# A nanobody against a Chryseomicrobium glyoxalase family protein

The target is a glyoxalase/bleomycin resistance/extradiol dioxygenase family protein from Chryseomicrobium, or possibly one domain of it.

Target sequence: MISKLGEVMVYVRDQDEAIRFWRDDMEFVILQDYRDGEMRWVQIAPTADAETTVILHDRAFVEKNSPDINFGTPSLLFFTPDLDALYEKLQAKGVTLGEKVQMGESKFFNFADREDNYFAIMETE

Starting nanobody: EVQLVESGGGLVQAGESLRLSCAASGSTSGFFSVGWYRQPPGKQREGVAAIIIGDRTLYAESVKGRFAISKANAKNTVYLQMNSLRPEDTAVYYCKVDYRPDSYWGQGTQVTVSS

Here is the predicted structure of the unmutated complex.
């Protein structure tokens, strides 16, 4: 019996820059920053009690040890209760943003991390 | 740079259907989102339908159940099927695509629905 989607892997070229982006720009929390030798495993989430978390993996390390896995950025859609306020905040921080889109009551935009990986965010209905 | 050309607009009677097409100069499979917008006479441009990340479709409430957005990547074309047209659907319809942070707009095609 599957109970939840626990972790989604995002493979990055620079974990420290990725942490700065997700923690400082996106205001995610760092739940764990685990190291074992060259392996570093960084768990992030929008809140400390989030059901699903994102794992920032070092791409070079994982590619060396497991070259056949899919390193592509997953298509992630995040939600916010106030999309206009979030857009203004991210714009002020210099985050790369697409135009806001409004389709009736649905609002969304895309954004990029510091490695040009794109994600989307939508206003909670 | 992406160029977009809309076609399929025209004059129709209320209750009839039209299909709009938007031909893109590049592959539609690489776009973050594709959408249709409309500008009714004397009003601001408003969103009508979009395909976004994960091929999720979104619709303005006023067109839900009547309009359908689709894309054909092999033809680099985005479609808007408009059924059960009403006079209030009269507008210039624009195709828009988002690619990375950049957005590209078509020139627009007129749709006029007479009562």
């Amino acid at each position: 019996m599957i109970s939840k989607l626990g972790e989604v892997m995002v493979y990055v070229r620079d974990q420290d820059e990725a942490i700065r982006f997700w923690r400082d720009d996106m205001e995610f929390v760092i739940l764990q920053d685990y190291r074992d030798g060259e392996m570093r495993w960084v768990q992030i989430a929008p809140t400390a009690d989030a059901e699903t978390t994102v794992i920032l993996h070092d791409r070079a390390f994982v590619e060396k040890n497991s070259p056949d896995i899919n390193f592509g950025t997953p298509s992630l859609l995040f939600f916010t209760p106030d999309l206009d306020a979030l857009y203004e905040k991210l714009q002020a921080k210099g985050v790369t943003l697409g135009e806001k889109v409004q389709m009736g009551e649905s609002k969304f935009f895309n954004f990029a991390d510091r490695e040009d990986n794109y994600f989307a965010i939508m206003e909670t209905e | 740079e992406v160029q977009l050309v809309e076609s399929g607009g025209g004059l129709v009677q209320a209750g009839e259907s039209l299909r709009l097409s938007c031909a893109a100069s590049g592959s539609t499979s690489g776009f973050f989102s594709v959408g249709w917008y409309r500008q009714p006479p004397g009003k601001q441009r408003e969103g009508v339908a979009a395909i976004i990340i994960g091929d999720r479709t979104l619709y303005a409430e006023s067109v839900k159940g009547r309009f359908a957005i689709s894309k054909a990547n092999a033809k680099n074309t985005v479609y808007l099927q408009m059924n059960s047209l009403r006079p209030e659907d009269t507008a210039v319809y624009y195709c828009k695509v988002d690619y990375r942070p950049d957005s590209y707009w078509g020139q627009g095609t007129q749709v006029t629905v007479s009562s």

Every structure and binding outcome here comes from prediction rather than experiment. Numbering runs sequentially along each chain, not by an antibody scheme.

The nanobody sits against a largely hydrophobic stretch of target strands. Its CDR1 residue Phe32 lies against the target's Phe108, Phe109, Asn110 and Ala120. Framework Tyr37 and CDR2 residues Ala50, Ile52, Arg56 and Leu58 together cover the target's Met103, Phe108 and Met122. In CDR3, Lys96 forms a salt bridge with target Glu99, while Arg100 and Pro101 rest on target Tyr118. Each variant is compared with the baseline, the best design so far, beginning with this one.

## The strand face and its borders

The CDR2 pair Ile52Val and Arg56Trp is predicted to weaken binding greatly. The original side chains touch target Phe108 and Met122, respectively. The variant cannot be placed with confidence, so its contacts offer no explanation.

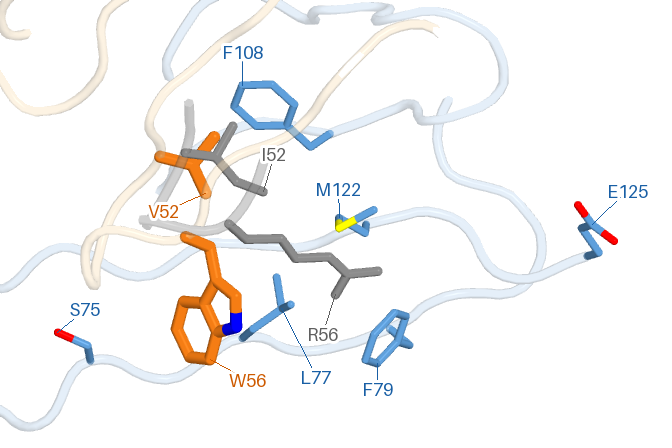
Arg56Trp and Ile52Val near target Phe108 and Met122, with old side chains in gray, new ones in orange and target residues in blue. Here and below, any dashes link polar atoms that lie close in one sampled model; a bond that most other predictions lack is treated as absent in the text.

Ser33Glu in CDR1, together with Arg56Trp, is predicted to be very harmful. Ser33 only grazes target Phe108, and again no reliable pose emerges. The shared tryptophan is a reasonable suspect, but it is never tested alone.

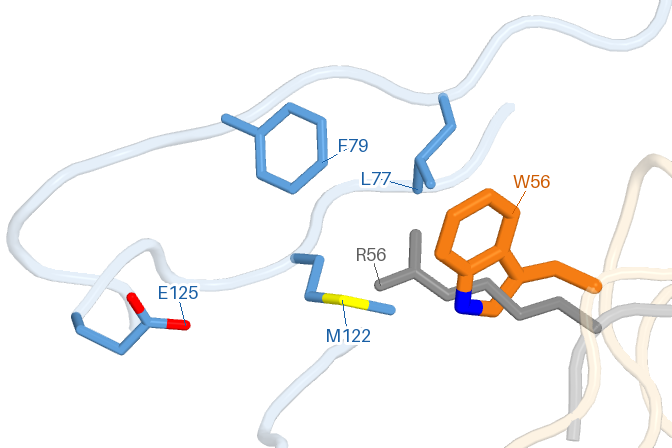
Arg56Trp near target Leu77, Phe79, Met122 and Glu125.

In CDR3, Lys96Glu with Pro101Val is predicted to be harmless, though no improvement. The charge reversal removes the salt bridge to target Glu99, and binder Phe32 loses target Asn110. The valine keeps proline's contacts with target Thr96 and Tyr118 and adds Leu97 and Gly98. Either the salt bridge matters little or the extra packing compensates.

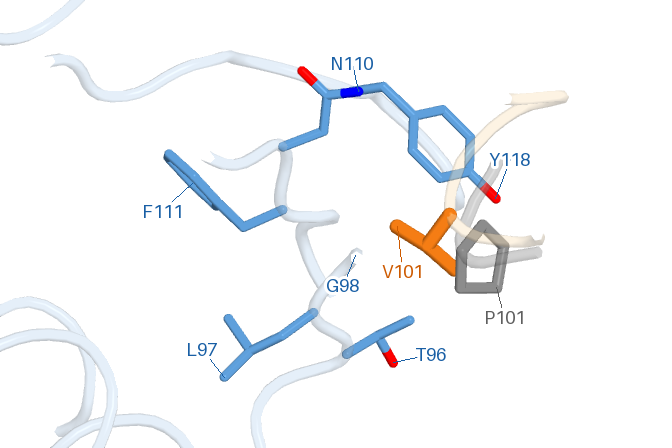
Pro101Val beside target Thr96, Leu97, Gly98 and Tyr118.

Combining Ala50Ser and Tyr59Trp in CDR2 is predicted to weaken binding. Ala50 sits against target Met103, which Tyr59 just brushes. A hydroxyl or a larger ring might be awkward beside that methionine, but the variant's pose is too uncertain to tell.

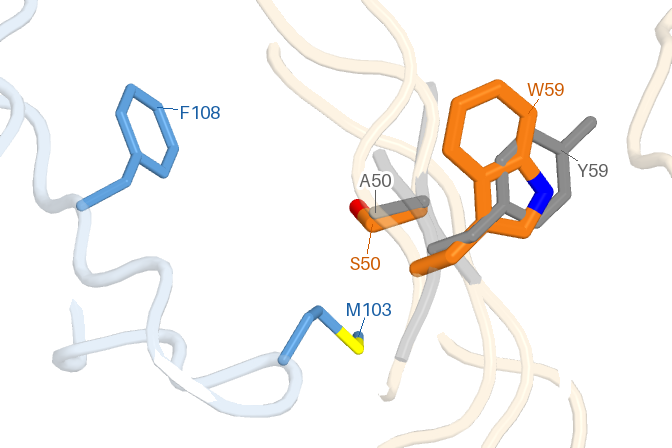
Ala50Ser and Tyr59Trp near target Met103 and Phe108.

Phe32Leu with Ser103Arg is also predicted to be harmful. One replacement removes the broad ring lying across target Phe108 through Asn110; the other puts a long cation where serine meets target Glu99. Without a dependable model of the complex, neither can be blamed individually.

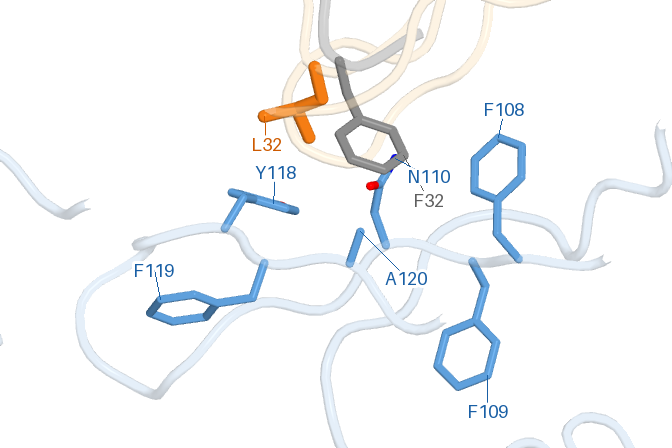
Phe32Leu beside target Phe108, Phe109, Asn110 and Ala120.

## Around target Asn110 and Tyr118

Ile52Met with Arg100Pro is predicted to strengthen binding, and the pair becomes the baseline. Methionine keeps the contact with target Phe108 and extends to Met122. Proline gives up arginine's hydrogen bonds to target Asn110 and Asp116, but nestles against Leu97, Gly98 and Tyr118, with a backbone hydrogen bond to that tyrosine.

Elsewhere, binder Phe32 loses target Asn110, Ser33 gains a hydrogen bond to it, and Ile53 gains contacts with Asn110 and Tyr118. Closer nonpolar packing may explain the gain, though this variant cannot divide the credit.

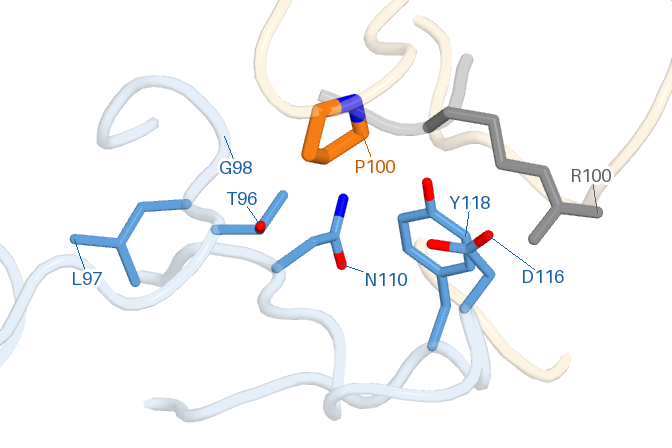
Arg100Pro among target Leu97, Gly98, Asn110, Asp116 and Tyr118.

Ser33Asp is predicted to leave binding about the same. Aspartate preserves serine's hydrogen bond to target Asn110 and leans on Phe108, while binder Asp98 also bonds to Asn110. The cost of shielding a charge from water may offset these additions, and Ser33 stays.

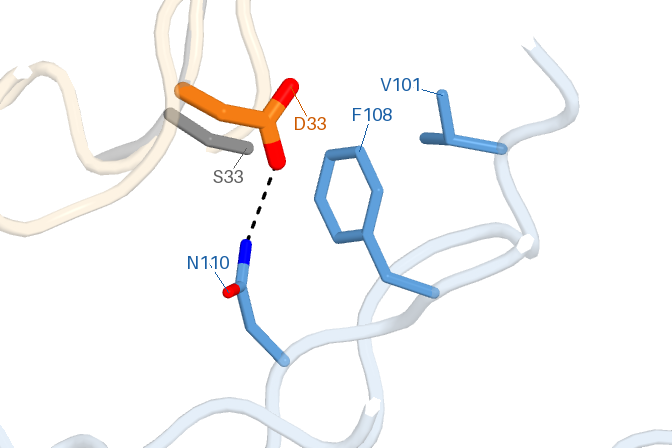
Ser33Asp beside target Val101, Phe108 and Asn110.

Pro100Lys is predicted to weaken binding. Lysine still touches target Tyr118 but loses proline's backbone hydrogen bond to it and the contacts with Leu97 and Gly98. Binder Lys96 also loses contact with target Glu99. In this setting, the lysine apparently gains nothing to cover those losses.

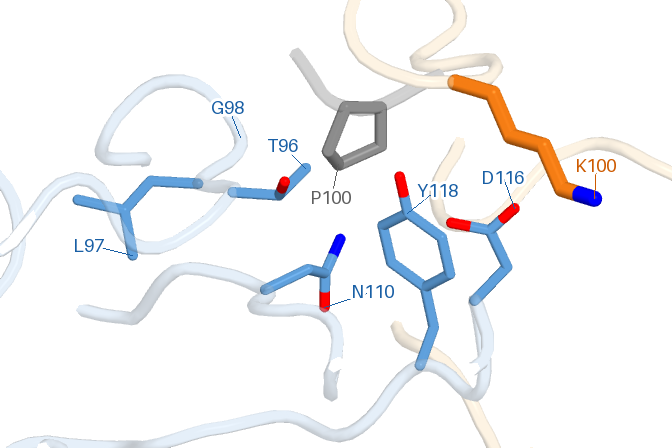
Pro100Lys near target Leu97, Gly98, Asp116 and Tyr118.

For Ser33His with Ser103Tyr, the predicted effect is harmful. Histidine trades the hydrogen bond to target Asn110 for contact with Val101 and Phe108, and binder Ile53 loses target Ser75 and Asn110. The new tyrosine hydrogen-bonds to target Glu99, and binder Asp98 bonds to its backbone, but these gains seem insufficient.

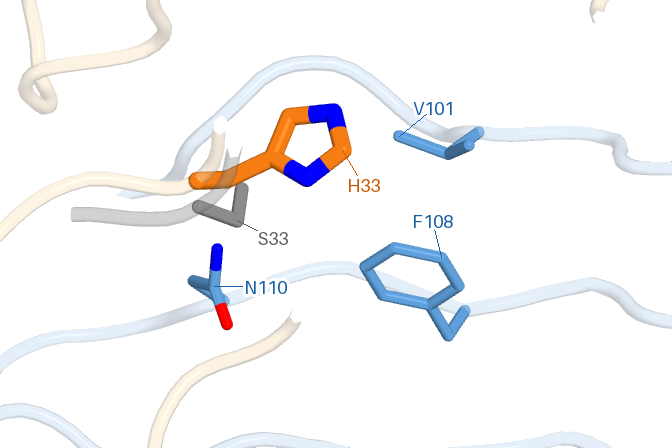
Ser33His beside target Val101, Phe108 and Asn110.

## The Met122 patch and the Glu99 loop

Met52Tyr with Asp98Gly is predicted to weaken binding. Tyrosine retains target Phe108 and Met122 and adds Leu77, while glycine drops aspartate's faint contacts with Glu99 and Asn110. Binder Ser103 gains a hydrogen bond to target Glu99, but Ser33 and Ile53 lose Asn110, and Ile53 also loses Tyr118. The bulky ring or a looser CDR3 could be shifting the fit.

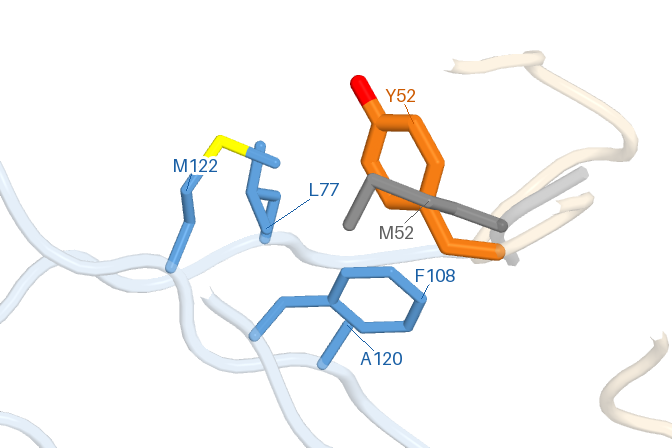
Met52Tyr among target Leu77, Phe108, Ala120 and Met122.

Pro101Ile with Ser103Gly is predicted to be harmless, and the baseline stands. Isoleucine spreads beyond target Thr96 to Leu97, Gly98, Asn110, Phe111 and Tyr118. However, glycine gives up target Glu99, binder Pro100 loses Leu97 and Gly98, and Ile53 loses Phe119. The isoleucine seems partly to take over its neighbor's contacts.

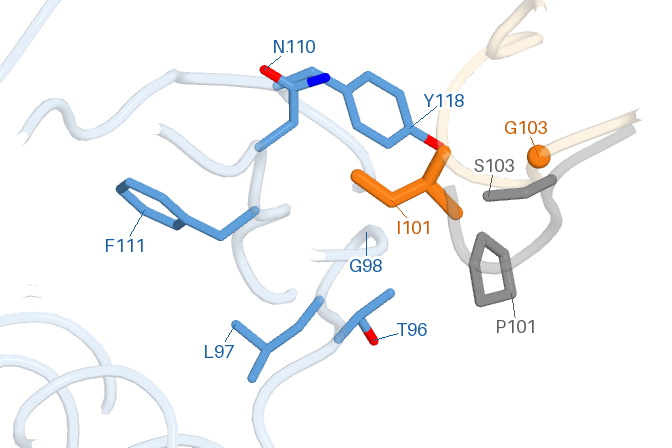
Pro101Ile and Ser103Gly, with the old binder laid onto the new pose, near target Thr96, Leu97, Gly98 and Tyr118.

Arg56Pro and Asp98Asn together are predicted to be harmful. Proline loses arginine's contact with target Met122, and asparagine only skims Glu99, Val101 and Asn110. Binder Ser103 gains a hydrogen bond to target Glu99, but Lys96 loses that residue and Ile53 loses Ser75. Proline's backbone constraint may be distorting CDR2.

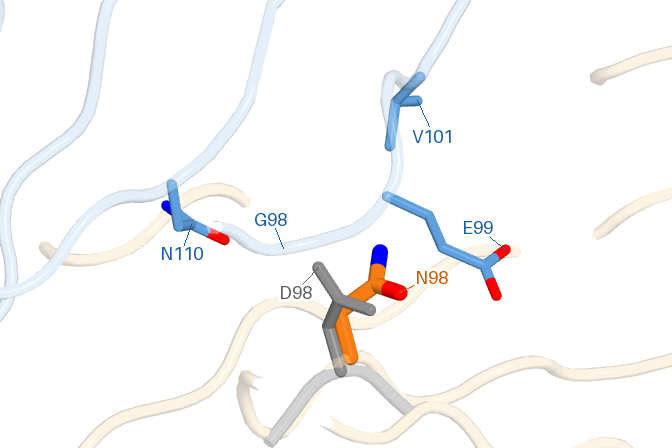
Asp98Asn near target Gly98, Glu99, Val101 and Asn110.

Arg56Ile alone is predicted to make little difference to binding, so arginine stays. Isoleucine loses target Met122 and only grazes Leu77, while binder Ile53 loses Ser75 and Asn110. The arginine's own contact therefore looks dispensable, which suggests that its loss alone does not explain the tryptophan and proline variants.

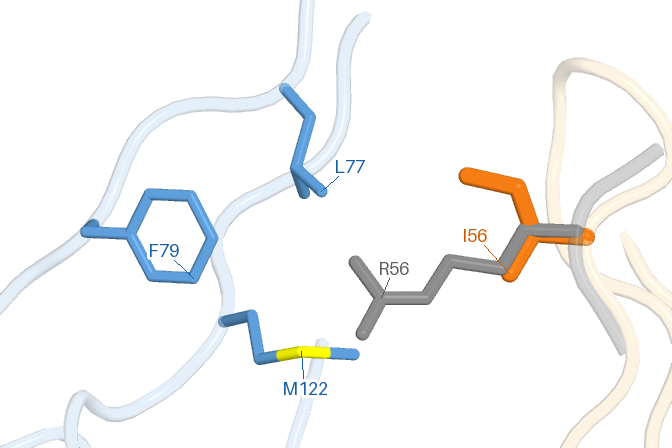
Arg56Ile near target Leu77, Phe79 and Met122.

Asp98Gln is predicted to strengthen binding greatly, and it joins the baseline. Where aspartate made only glancing contact, glutamine lies along target Glu99 and hydrogen-bonds to its backbone. Binder Tyr99 gains contact with target Tyr118, and Ser103 switches from simple contact with Glu99 to a hydrogen bond, although Ser33 and Ile53 lose Asn110.

The likely advantage combines reach with neutrality. Glutamine removes a negative charge beside a glutamate, and it is a methylene longer than asparagine, which made no such bond.

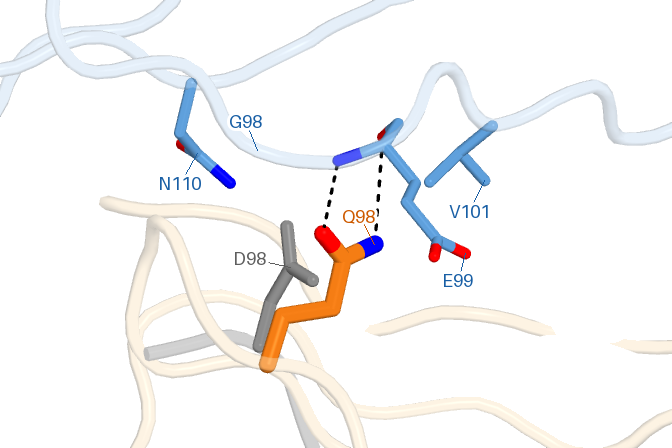
Asp98Gln beside target Gly98, Glu99, Val101 and Asn110.

## CDR2 over target Met103 and Phe108

The reversion Met52Ile is predicted to weaken binding. Isoleucine holds target Phe108 but falls short of Met122; binder Arg56 also loses Met122, and Tyr99 loses Tyr118. This isolates a preference for methionine, plausibly because its flexible, unbranched chain fits the surface better.

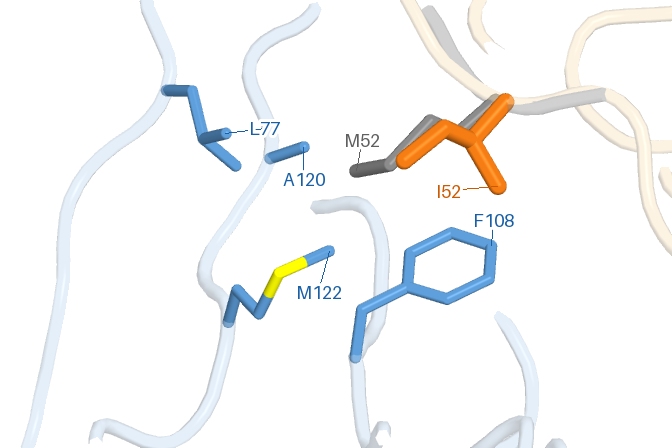
Met52Ile among target Leu77, Phe108, Ala120 and Met122.

Leu58Phe with Pro100Lys is predicted to be helpful, and both are carried forward. Phenylalanine meets the same target residues as leucine, Met103, Ser106, Phe108 and Met122, perhaps filling the space more fully. Lysine gives up proline's contacts with target Leu97 and Gly98 and its bond to Tyr118. It stays against that ring, however, and gains a salt bridge to Asp116 and a backbone hydrogen bond to Asn110.

Binder Phe32 shifts from target Tyr118 onto Phe108, Phe109 and Asn110, while Met52 loses Met122 and Ile53 loses Ala120. Lysine was predicted to be harmful before Gln98 and Phe58 were present, so its value may depend on them, or the phenylalanine may supply the gain.

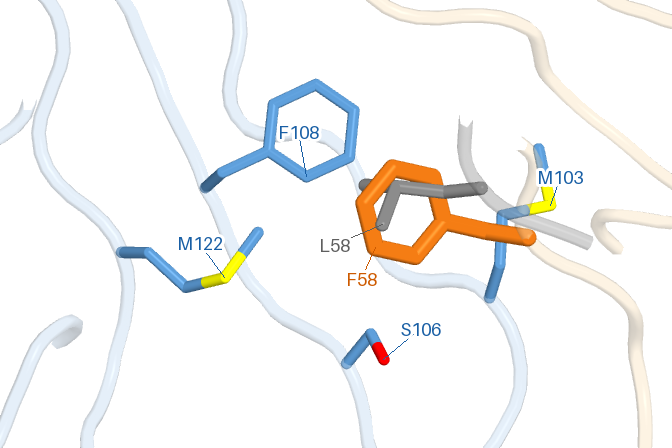
Leu58Phe among target Met103, Ser106, Phe108 and Met122.

Phe58Ile with Tyr59Phe is predicted to weaken binding sharply. Isoleucine no longer reaches target Met122, and position 59, without its hydroxyl, loses a faint touch on Gly104. Binder Phe32 slips off target Phe108, Phe109 and Asn110 toward Tyr118. Although Ser33 picks up target Phe108 and Met52 regains Met122, the rearrangement suggests a poorer seat on the strands.

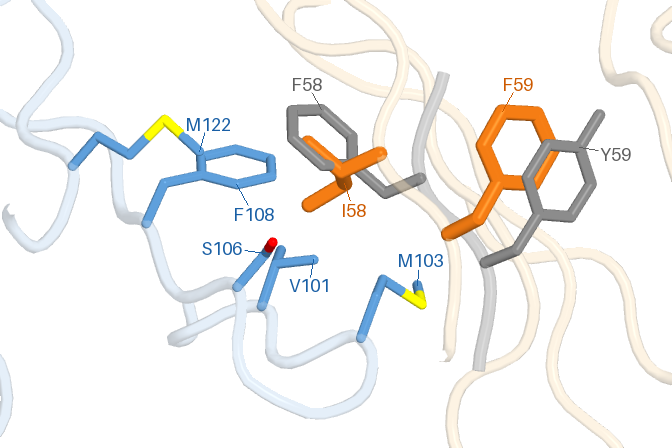
Phe58Ile and Tyr59Phe near target Met103, Ser106, Phe108 and Met122.

Restoring the starting residues with Met52Ile and Phe58Leu is predicted to be harmful. Both positions keep their target partners, so the contacts do not explain the decline. Met52Ile was already unfavorable alone, which leaves the separate contribution of Phe58 unresolved.

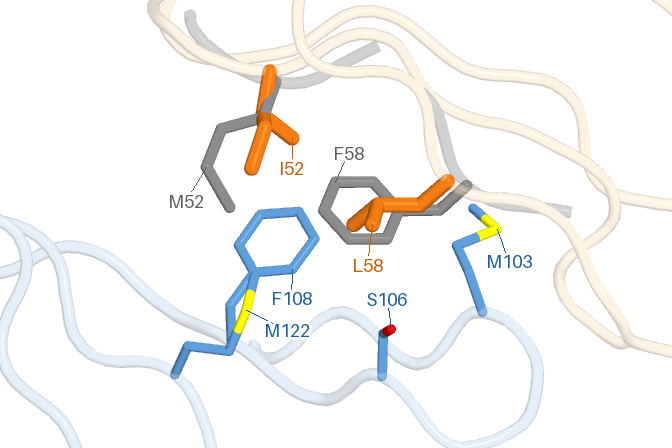
Phe58Leu and Met52Ile near target Met103, Ser106, Phe108 and Met122.

## What this target wants

The best design differs from the start by Ile52Met, Leu58Phe, Asp98Gln and Arg100Lys. It is predicted to bind much more strongly, with a confidently modelled interface.

Final nanobody: EVQLVESGGGLVQAGESLRLSCAASGSTSGFFSVGWYRQPPGKQREGVAAIMIGDRTFYAESVKGRFAISKANAKNTVYLQMNSLRPEDTAVYYCKVQYKPDSYWGQGTQVTVSS

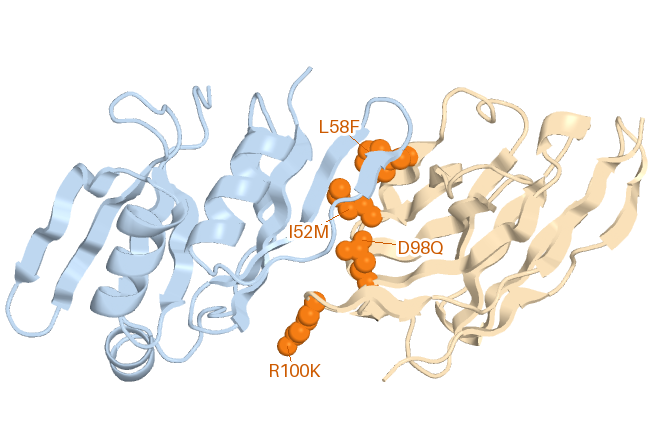
The whole final complex, with the target in pale blue, the binder in pale orange and side chains that differ from the start as orange spheres.

The predictions favor a nonpolar cover over the target's Met103, Phe108 and Met122. The binder supplies it with aromatic Phe32 and Phe58 and flexible Met52, supported by Tyr37 and small Ala50. Methionine's advantage over isoleucine is shown directly, whereas the case for the two phenylalanines rests on paired replacements.

At the target's Glu99 loop, they favor a long, neutral hydrogen-bonding side chain at binder position 98. Glutamine gives the clearest single gain, with Lys96 and Ser103 also engaging that glutamate. Binder position 100 lies against target Tyr118 in every form modelled, and the choice depends on context: proline suits the earlier design, while lysine reaching target Asp116 features in the best one. Binder position 101 tolerates proline, valine or isoleucine in the combinations tried.

The predictions argue against isoleucine at binder position 52 and aspartate at 98. With less certainty, because the replacements came in pairs, they also disfavor tryptophan or proline at 56, valine or tyrosine at 52, glutamate or histidine at 33, isoleucine at 58, and replacing Phe32, Ala50 or Tyr59. A new contact is no sure gain here, especially when it displaces the ones its neighbors already make.